Nanobody variants against a phage head-tail joining protein

Our target was a phage head-tail joining protein: MFDTRIEILEYRQMRDEYNDRTQELMRVAVCYAQRTESGGRENLYAGRIVHENEVVYTIRYREGLRAGMIVNDGGAQHRITSIHAEGRRWRLHLKTMKSDAES

The starting nanobody, numbered sequentially along its chain, was: EVQLLESGGGEVQPGGSLRLSCAASGFTVSTYNMSWYRQAPGKQREWVSEILRSGGTLYAESVKGRFTISRDNAKNTLYLQMSSLRAEDTAVYYCAKRGWRRGGILDLHWGQGTLVTVKP

The predicted pose of the binder on its target:
């Protein structure tokens, strides 16, 4: 059941009006996903182990996603560490880790 | 002012090792998520690894088990230990500070980069 709306984000290099390098987090896709999270134990997921603090977002196949992109799930940000295809162009499993954004 | 200075790049044979350093000034490394990125000629910038404020480490699958990110808080320095290097690891490597910004958007400050060349 693909009921979680997520945004997929990527940093793009920008220069501000003072010609200083800045990076802006740009939205590259919006998807509906099935969210699977570890409860502090190993879980098998499409033949893959899911470790503590990992969340897997399963989406329908699409091109253009890479490790290092950010999943925004209702304001919580998760960095994609790996992407695994299931089937022939059927689904992608985005293995992510929560990215601590608080000071 | 935030400054990041990468060093430790060079030429190495396949299977070899290098240790990259990133000396930081203008902020305390341990209070931010810190990342390594790389960019090969003609390719898009690629995220490599991250160490969180908490000390947790994250790796792109392509480097997991071969690269180790770490920091030395006393020296305010970020490291990337690279081993089992392959031709595909050839790139300019950048240290990046991942900060907090308005509306929960994280911004990223880069260093100048250090070139790693893995000879064919």
């Amino acid at each position: 059941m693909f009921d979680t709306r997520i945004e997929i984000l990527e940093y793009r290099q920008m220069r501000d009006e003072y010609n200083d390098r800045t990076q802006e987090l740009m939205r590259v896709a919006v998807c509906y996903a099935q969210r699977t999270e570890s409860g502090g134990r190993e879980n098998l997921y499409a033949g893959r182990i899911v470790h503590e603090n990992e969340v897997v977002y399963t989406i329908r196949y699409r091109e253009g996603l890479r490790a290092g992109m950010i999943v925004n799930d209702g304001g919580a940000q998760h960095r994609i560490t790996s992407i695994h295809a299931e089937g022939r162009r059927w689904r992608l499993h985005l293995k992510t880790m929560k990215s601590d954004a608080e000071s | 002012e935030v400054q990041l200075l990468e060093s430790g790049g060079g030429e190495v044979q396949p299977g070899g090792s290098l240790r990259l350093s990133c000396a930081a000034s203008g902020f305390t490394v341990s209070t931010y998520n810190m990342s390594w990125y790389r960019q090969a000629p003609g390719k898009q910038r690629e995220w490599v690894s991250e160490i969180l404020r908490s000390g947790g480490t994250l790796y792109a699958e392509s480097v997991k088990g071969r690269f180790t990110i770490s920091r030395d808080n006393a020296k305010n320095t970020l490291y990337l230990q690279m081993s089992s290097l392959r031709a595909e690891d050839t790139a300019v490597y950048y240290c990046a500070k991942r900060g907090w910004r308005r509306g929960g958007i994280l911004d990223l400050h880069w260093g100048q980069g250090t070139l790693v060349t893995v000879k064919p």

All structures and effects on binding were computed by a model, not measured.

The first variant carried R53→Y, L58→N and L106→V. In CDR2, R53 had rested against target E102 and hydrogen-bonded to its backbone, while L58 had touched target M97. In CDR3, L106 had leaned on target Y11. Predicted affinity fell, and the starting design remained the incumbent, our best so far. The variant could not be placed reliably on the target, so there were no new contacts to interpret.

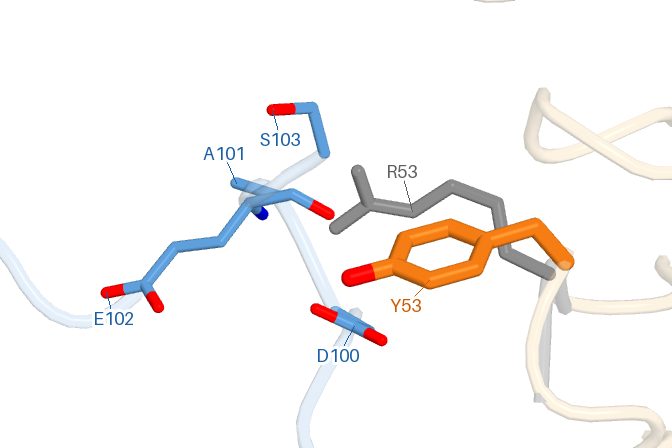
Binder R53→Y near target D100 to S103, overlaid on the incumbent's pose, with the old side chain gray, the new one orange and target residues blue. In every panel, a dashed line is a polar contact in that particular model; a bond that most other predictions lack is treated as absent in the text.

Next came R53→V, L58→E and L108→A, replacing side chains that had met target E102, M97 and Q23, respectively. These were predicted to weaken binding. No dependable pose emerged, though trading leucine for a charged group beside a methionine may have been one cost.

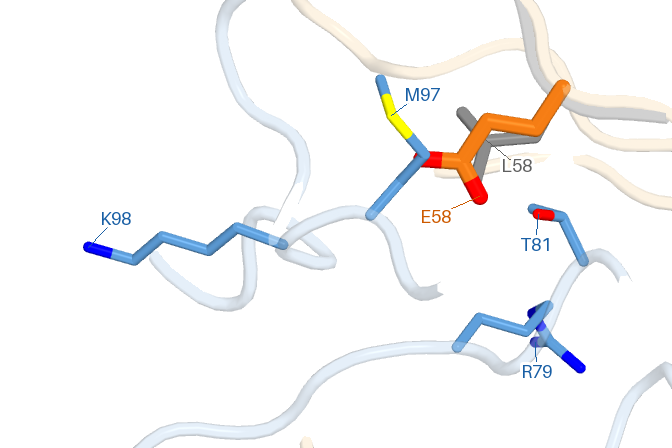
Binder L58→E near target R79, T81, M97 and K98, overlaid on the incumbent's pose.

The third variant combined Y59→S, W100→Y and G104→N. Y59 had grazed target T81, W100 had rested on target A101, and G104 had lacked a regular partner. Predicted affinity was essentially unchanged, and the incumbent stayed. S59 still grazed T81, Y100 made no lasting contact, and N104 brushed target L25. The tryptophan's packing apparently mattered little in this design.

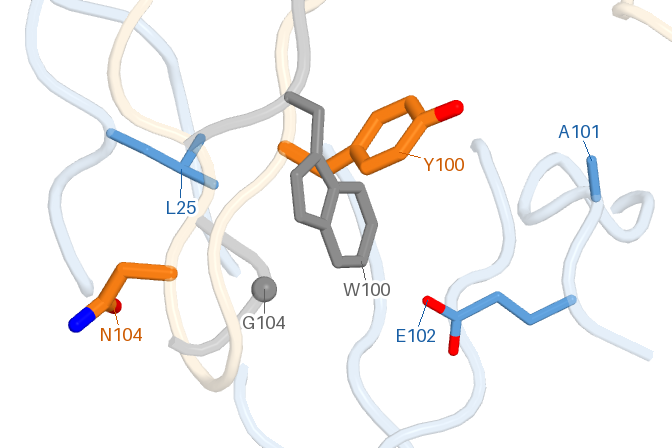
Binder W100→Y and G104→N with target L25, A101 and E102.

Then came S35→E, E50→Y and R53→I. S35 had just reached target R79, E50 had formed a salt bridge with that arginine, and R53 had held target E102. The set was predicted to weaken binding. The complex was too uncertain to read, but tyrosine lacks the charge for a salt bridge, which offered a plausible reason.

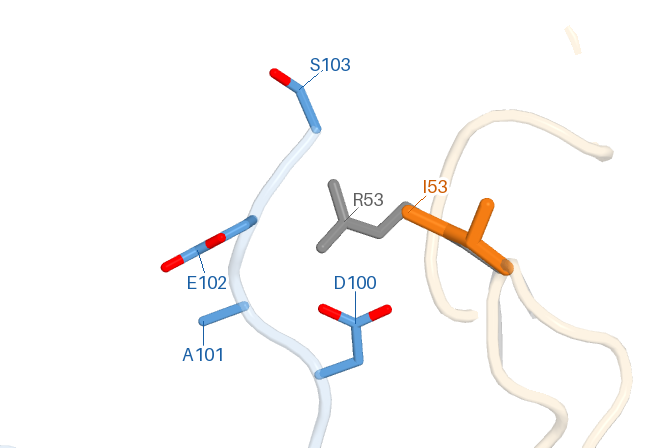
Binder R53→I near target D100 to S103, overlaid on the incumbent's pose.

E50→A, R53→G and Y59→F again replaced the partners of target R79 and E102, along with the tyrosine near target T81. Predicted affinity dropped. There was no trustworthy structure, but alanine and glycine were probably too small to stand in for the long, charged side chains.

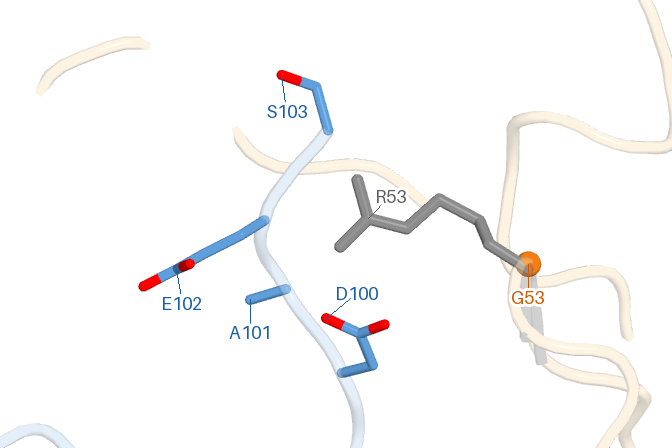
Binder R53→G near target D100 to S103, overlaid on the incumbent's pose.

The sixth variant brought L52→Y, Y59→F and L106→Y. L52 had skimmed target K98 and S99, Y59 had skimmed target T81, and L106 had sat against target Y11. Binding was predicted to weaken. The new tyrosines may have been too bulky, although the uncertain placement left that a guess.

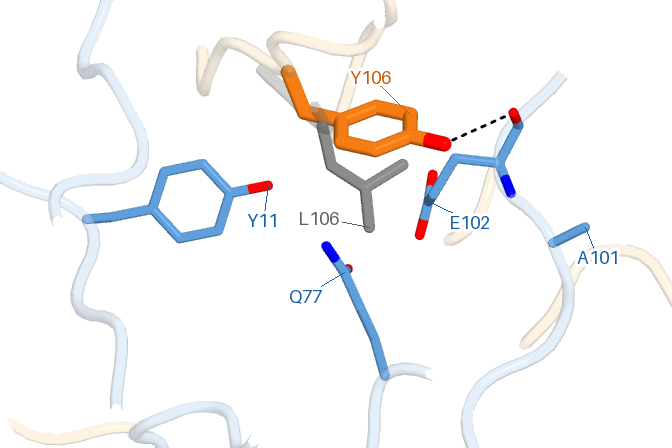
Binder L106→Y with target Y11, Q77, A101 and E102.

N33→M and R98→E followed. N33, in CDR1, had hydrogen-bonded to the backbone of target D100. R98, in CDR3, had hydrogen-bonded to target Q77 and S99 while lying near the like charge of target R79. Predicted affinity fell, so the starting design still stood. No clear binding mode was found. Reversing the charge might have eased repulsion, but any benefit seemed outweighed, perhaps by lost hydrogen bonds.

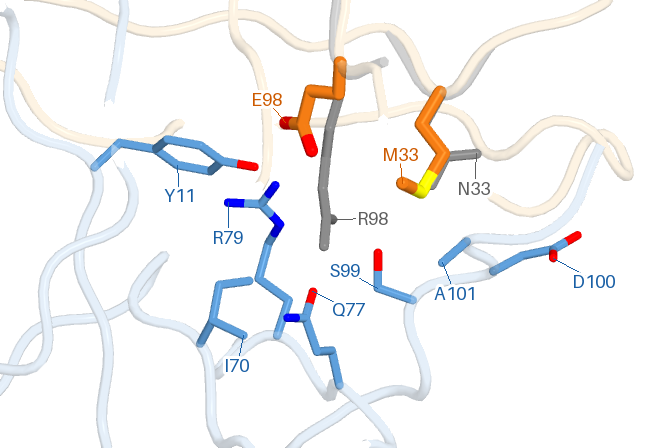
Binder R98→E and N33→M near target Q77, R79, S99 and D100, overlaid on the incumbent's pose.

The eighth variant made I105→R and D107→V, at CDR3 positions that had no consistent contact with the target. The pair was predicted to strengthen binding greatly, and this became the incumbent. R105 lay against target E24 and formed a salt bridge with it, and V107 touched the same glutamate. Nearby, binder L106 gained packing and backbone hydrogen bonding with target L25, and binder R101 formed a salt bridge with target D16. Adding a positive charge and removing a negative one probably let the loop settle against this acidic stretch, though neither substitution was tested alone.

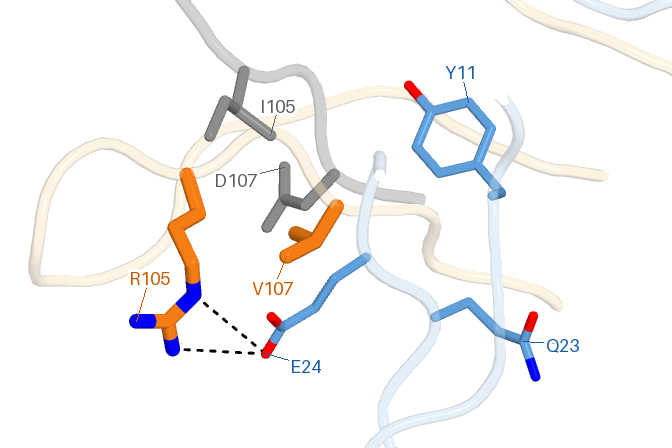
Binder I105→R and D107→V with target Y11, Q23 and E24, the old binder overlaid on the new pose.

On that background came L106→I, V107→L and L108→I. L106 had packed and paired backbones with target L25, V107 had touched target E24, and L108 had rested on target Y11 while pairing backbones with target Q23. Predicted affinity fell sharply. The loop had slipped along the target: I106 now paired with target Q23, I108 paired with target R21, and L107 met target D20. The salt bridge to target D16 passed from binder R101 to R102, and binder R45 lost its backbone hydrogen bond to target R66. All three substitutions were hydrophobic, so side-chain shape seemed to help set the loop's alignment.

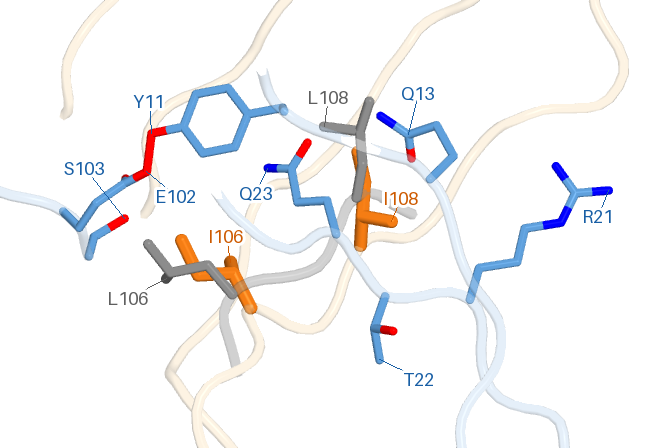
Binder L106→I and L108→I with target Y11, R21, T22, Q23 and E102, the old binder overlaid on the new pose.

The tenth variant paired R105→G with L108→Y, replacing the salt-bridge partner of target E24 and the leucine at target Y11 and Q23. It was predicted to weaken binding severely. No reliable complex resulted. Glycine could not keep the salt bridge and may have loosened the loop, while tyrosine may have crowded the leucine's site.

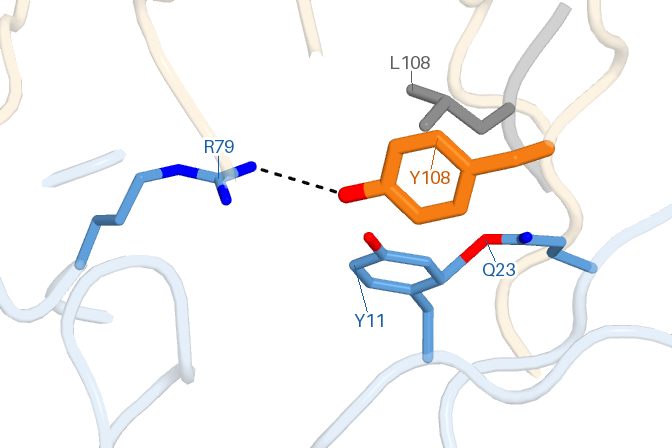
Binder L108→Y with target Y11, Q23 and R79.

Next were T31→S, L58→I and V107→N. T31, in CDR1, had no regular partner, L58 had lain against target R79 and M97, and V107 against target E24. Predicted affinity rose, and all three substitutions passed into a new incumbent. S31 stayed unengaged, I58 touched target M97 and S99, and N107 hydrogen-bonded to the backbone of target Q23. Either that bond or the adjusted CDR2 packing could have accounted for the gain.

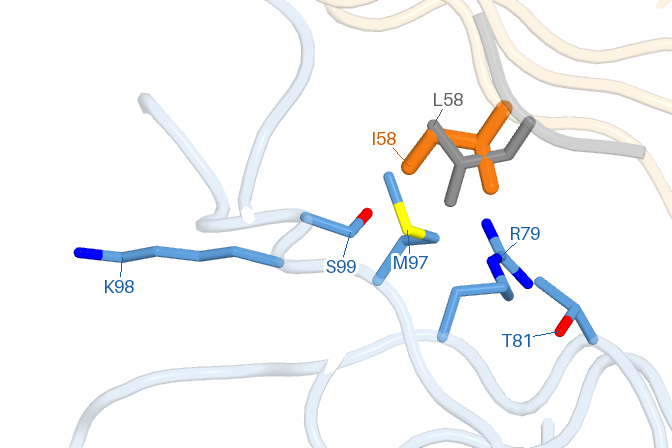
Binder L58→I with target R79, T81, M97, K98 and S99.

The twelfth variant carried E50→Q, Y59→H and L108→W. E50 had been bridging to target R79 and hydrogen-bonding to target S99, Y59 had grazed target T81, and L108 had engaged target Y11 and Q23. Predicted affinity dropped steeply. The pose was unresolved, leaving the lost charge and the large indole ring as reasonable suspects.

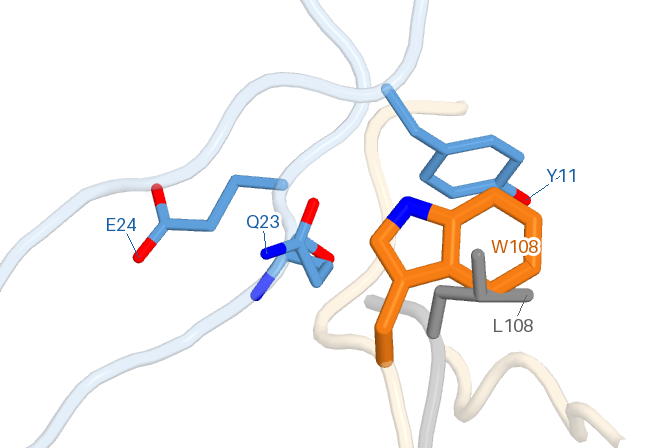
Binder L108→W near target Y11, Q23 and E24, overlaid on the incumbent's pose.

Y32→D, I58→T and R98→E came next. Y32, in CDR1, had brushed target S103, I58 had covered target M97 and S99, and R98 had hydrogen-bonded to target Y11, Q77 and S99. Binding was predicted to weaken greatly. The model offered no convincing arrangement, but glutamate cannot donate hydrogen bonds as arginine does, and threonine presents less nonpolar surface than isoleucine, so both may have contributed.

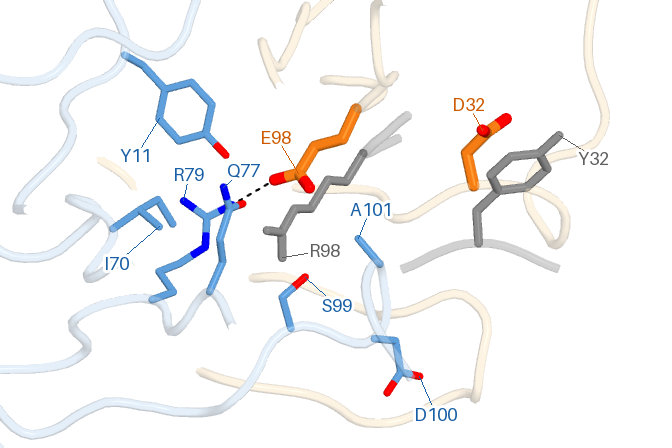
Binder R98→E and Y32→D with target Y11, Q77, R79 and S99.

The fourteenth variant combined S31→D, R98→H and L108→I. S31 had been free of steady contacts, R98 had linked target Y11, Q77 and S99, and L108 had met target Y11 and Q23. There was a large fall in predicted affinity. D31 remained unengaged and I108 kept the leucine's partners, but H98 merely rested on target Y11. Binder R45 and E50 also lost their hydrogen bonds to target R66 and S99, respectively. Histidine's shorter reach was a likely contributor.

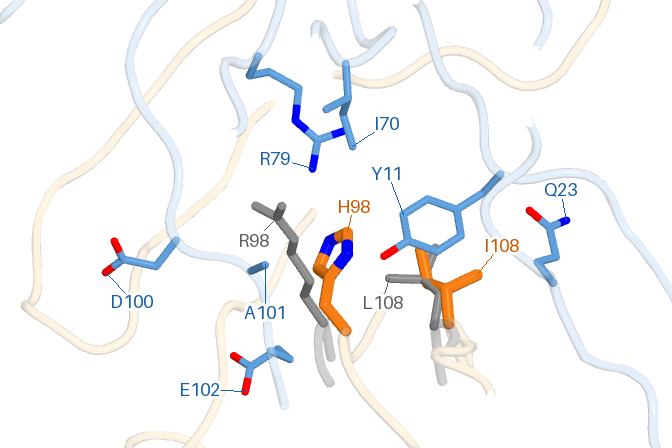
Binder R98→H and L108→I with target Y11, Q23, I70 and R79.

Then came R98→Y, L106→I and L108→T, altering that same hydrogen-bonding arginine and the leucines paired with target L25 and Q23. These were predicted to weaken binding sharply. Y98 and I106 both lay against target Y11 and E102, without the earlier hydrogen bonds, while T108 kept its backbone pairing but left Y11. The new packing apparently could not make up for what was lost.

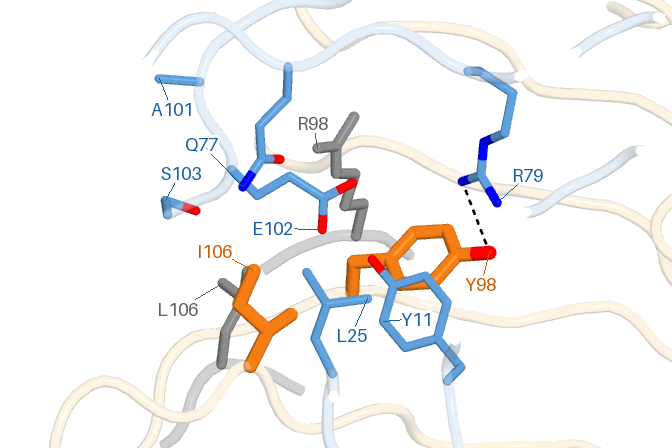
Binder R98→Y and L106→I with target Y11, L25, Q77 and E102.

The sixteenth variant carried S54→E, L106→V and N107→V. S54, in CDR2, had made no lasting contact, L106 had held target L25, and N107 had bonded to the backbone of target Q23. Predicted affinity rose, making this the incumbent. E54 found no partner, V106 kept its packing and backbone pairing with target L25 while adding target Y11, and V107 lay across target T22 and E24. Binder R101 gained a salt bridge to target E17, and binder W110 packed and paired backbones with target R21. Binder E50 and R98 lost their hydrogen bonds to target S99, but R98 also no longer sat close to target R79. A better-seated CDR3 was a plausible explanation. Notice that L106→V had also appeared in the first variant, so its value may have depended on its neighbours.

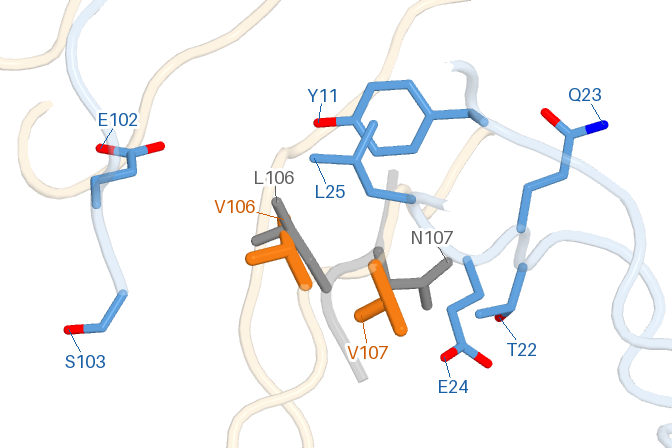
Binder L106→V and N107→V with target Y11 and T22 to L25.

That variant was the best overall, with predicted affinity far above the start. It carried T31→S, S54→E, L58→I, I105→R, L106→V and D107→V, giving this sequence: EVQLLESGGGEVQPGGSLRLSCAASGFTVSSYNMSWYRQAPGKQREWVSEILREGGTIYAESVKGRFTISRDNAKNTLYLQMSSLRAEDTAVYYCAKRGWRRGGRVVLHWGQGTLVTVKP

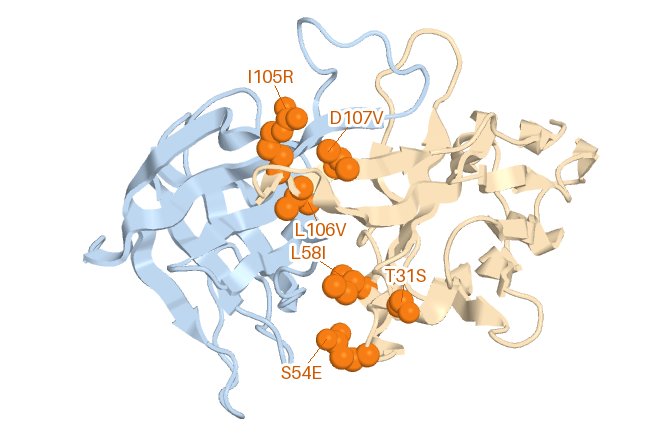
The whole final complex, with the target pale blue, the binder pale orange and side chains that differ from the start as orange spheres.

So what did this target want from a binder? The predictions favored a CDR3 running alongside target R21 to L25, with backbone pairing from binder positions 106, 108 and the adjoining framework W110. They favored arginines at binder 101 and 105 facing target E17 and E24, valine or leucine at 106, a compact neutral valine or asparagine at 107, and leucine at 108 against target Y11. Binder R98 supplied hydrogen bonds to target Y11 and Q77.

Beyond that loop, the favored design held target R79 with binder E50, Y37 and W47, and covered target M97 with a hydrophobic residue at binder 58. Framework Q44 and R45 met target R66, and framework E61 met target T81, although those binder positions were never varied.

The predictions went against every variant that replaced binder E50, R53, R98 or L108, put a polar residue at 58, or put isoleucine or tyrosine at 106. Since substitutions always came in groups, these were patterns to avoid, with no single residue's effect established.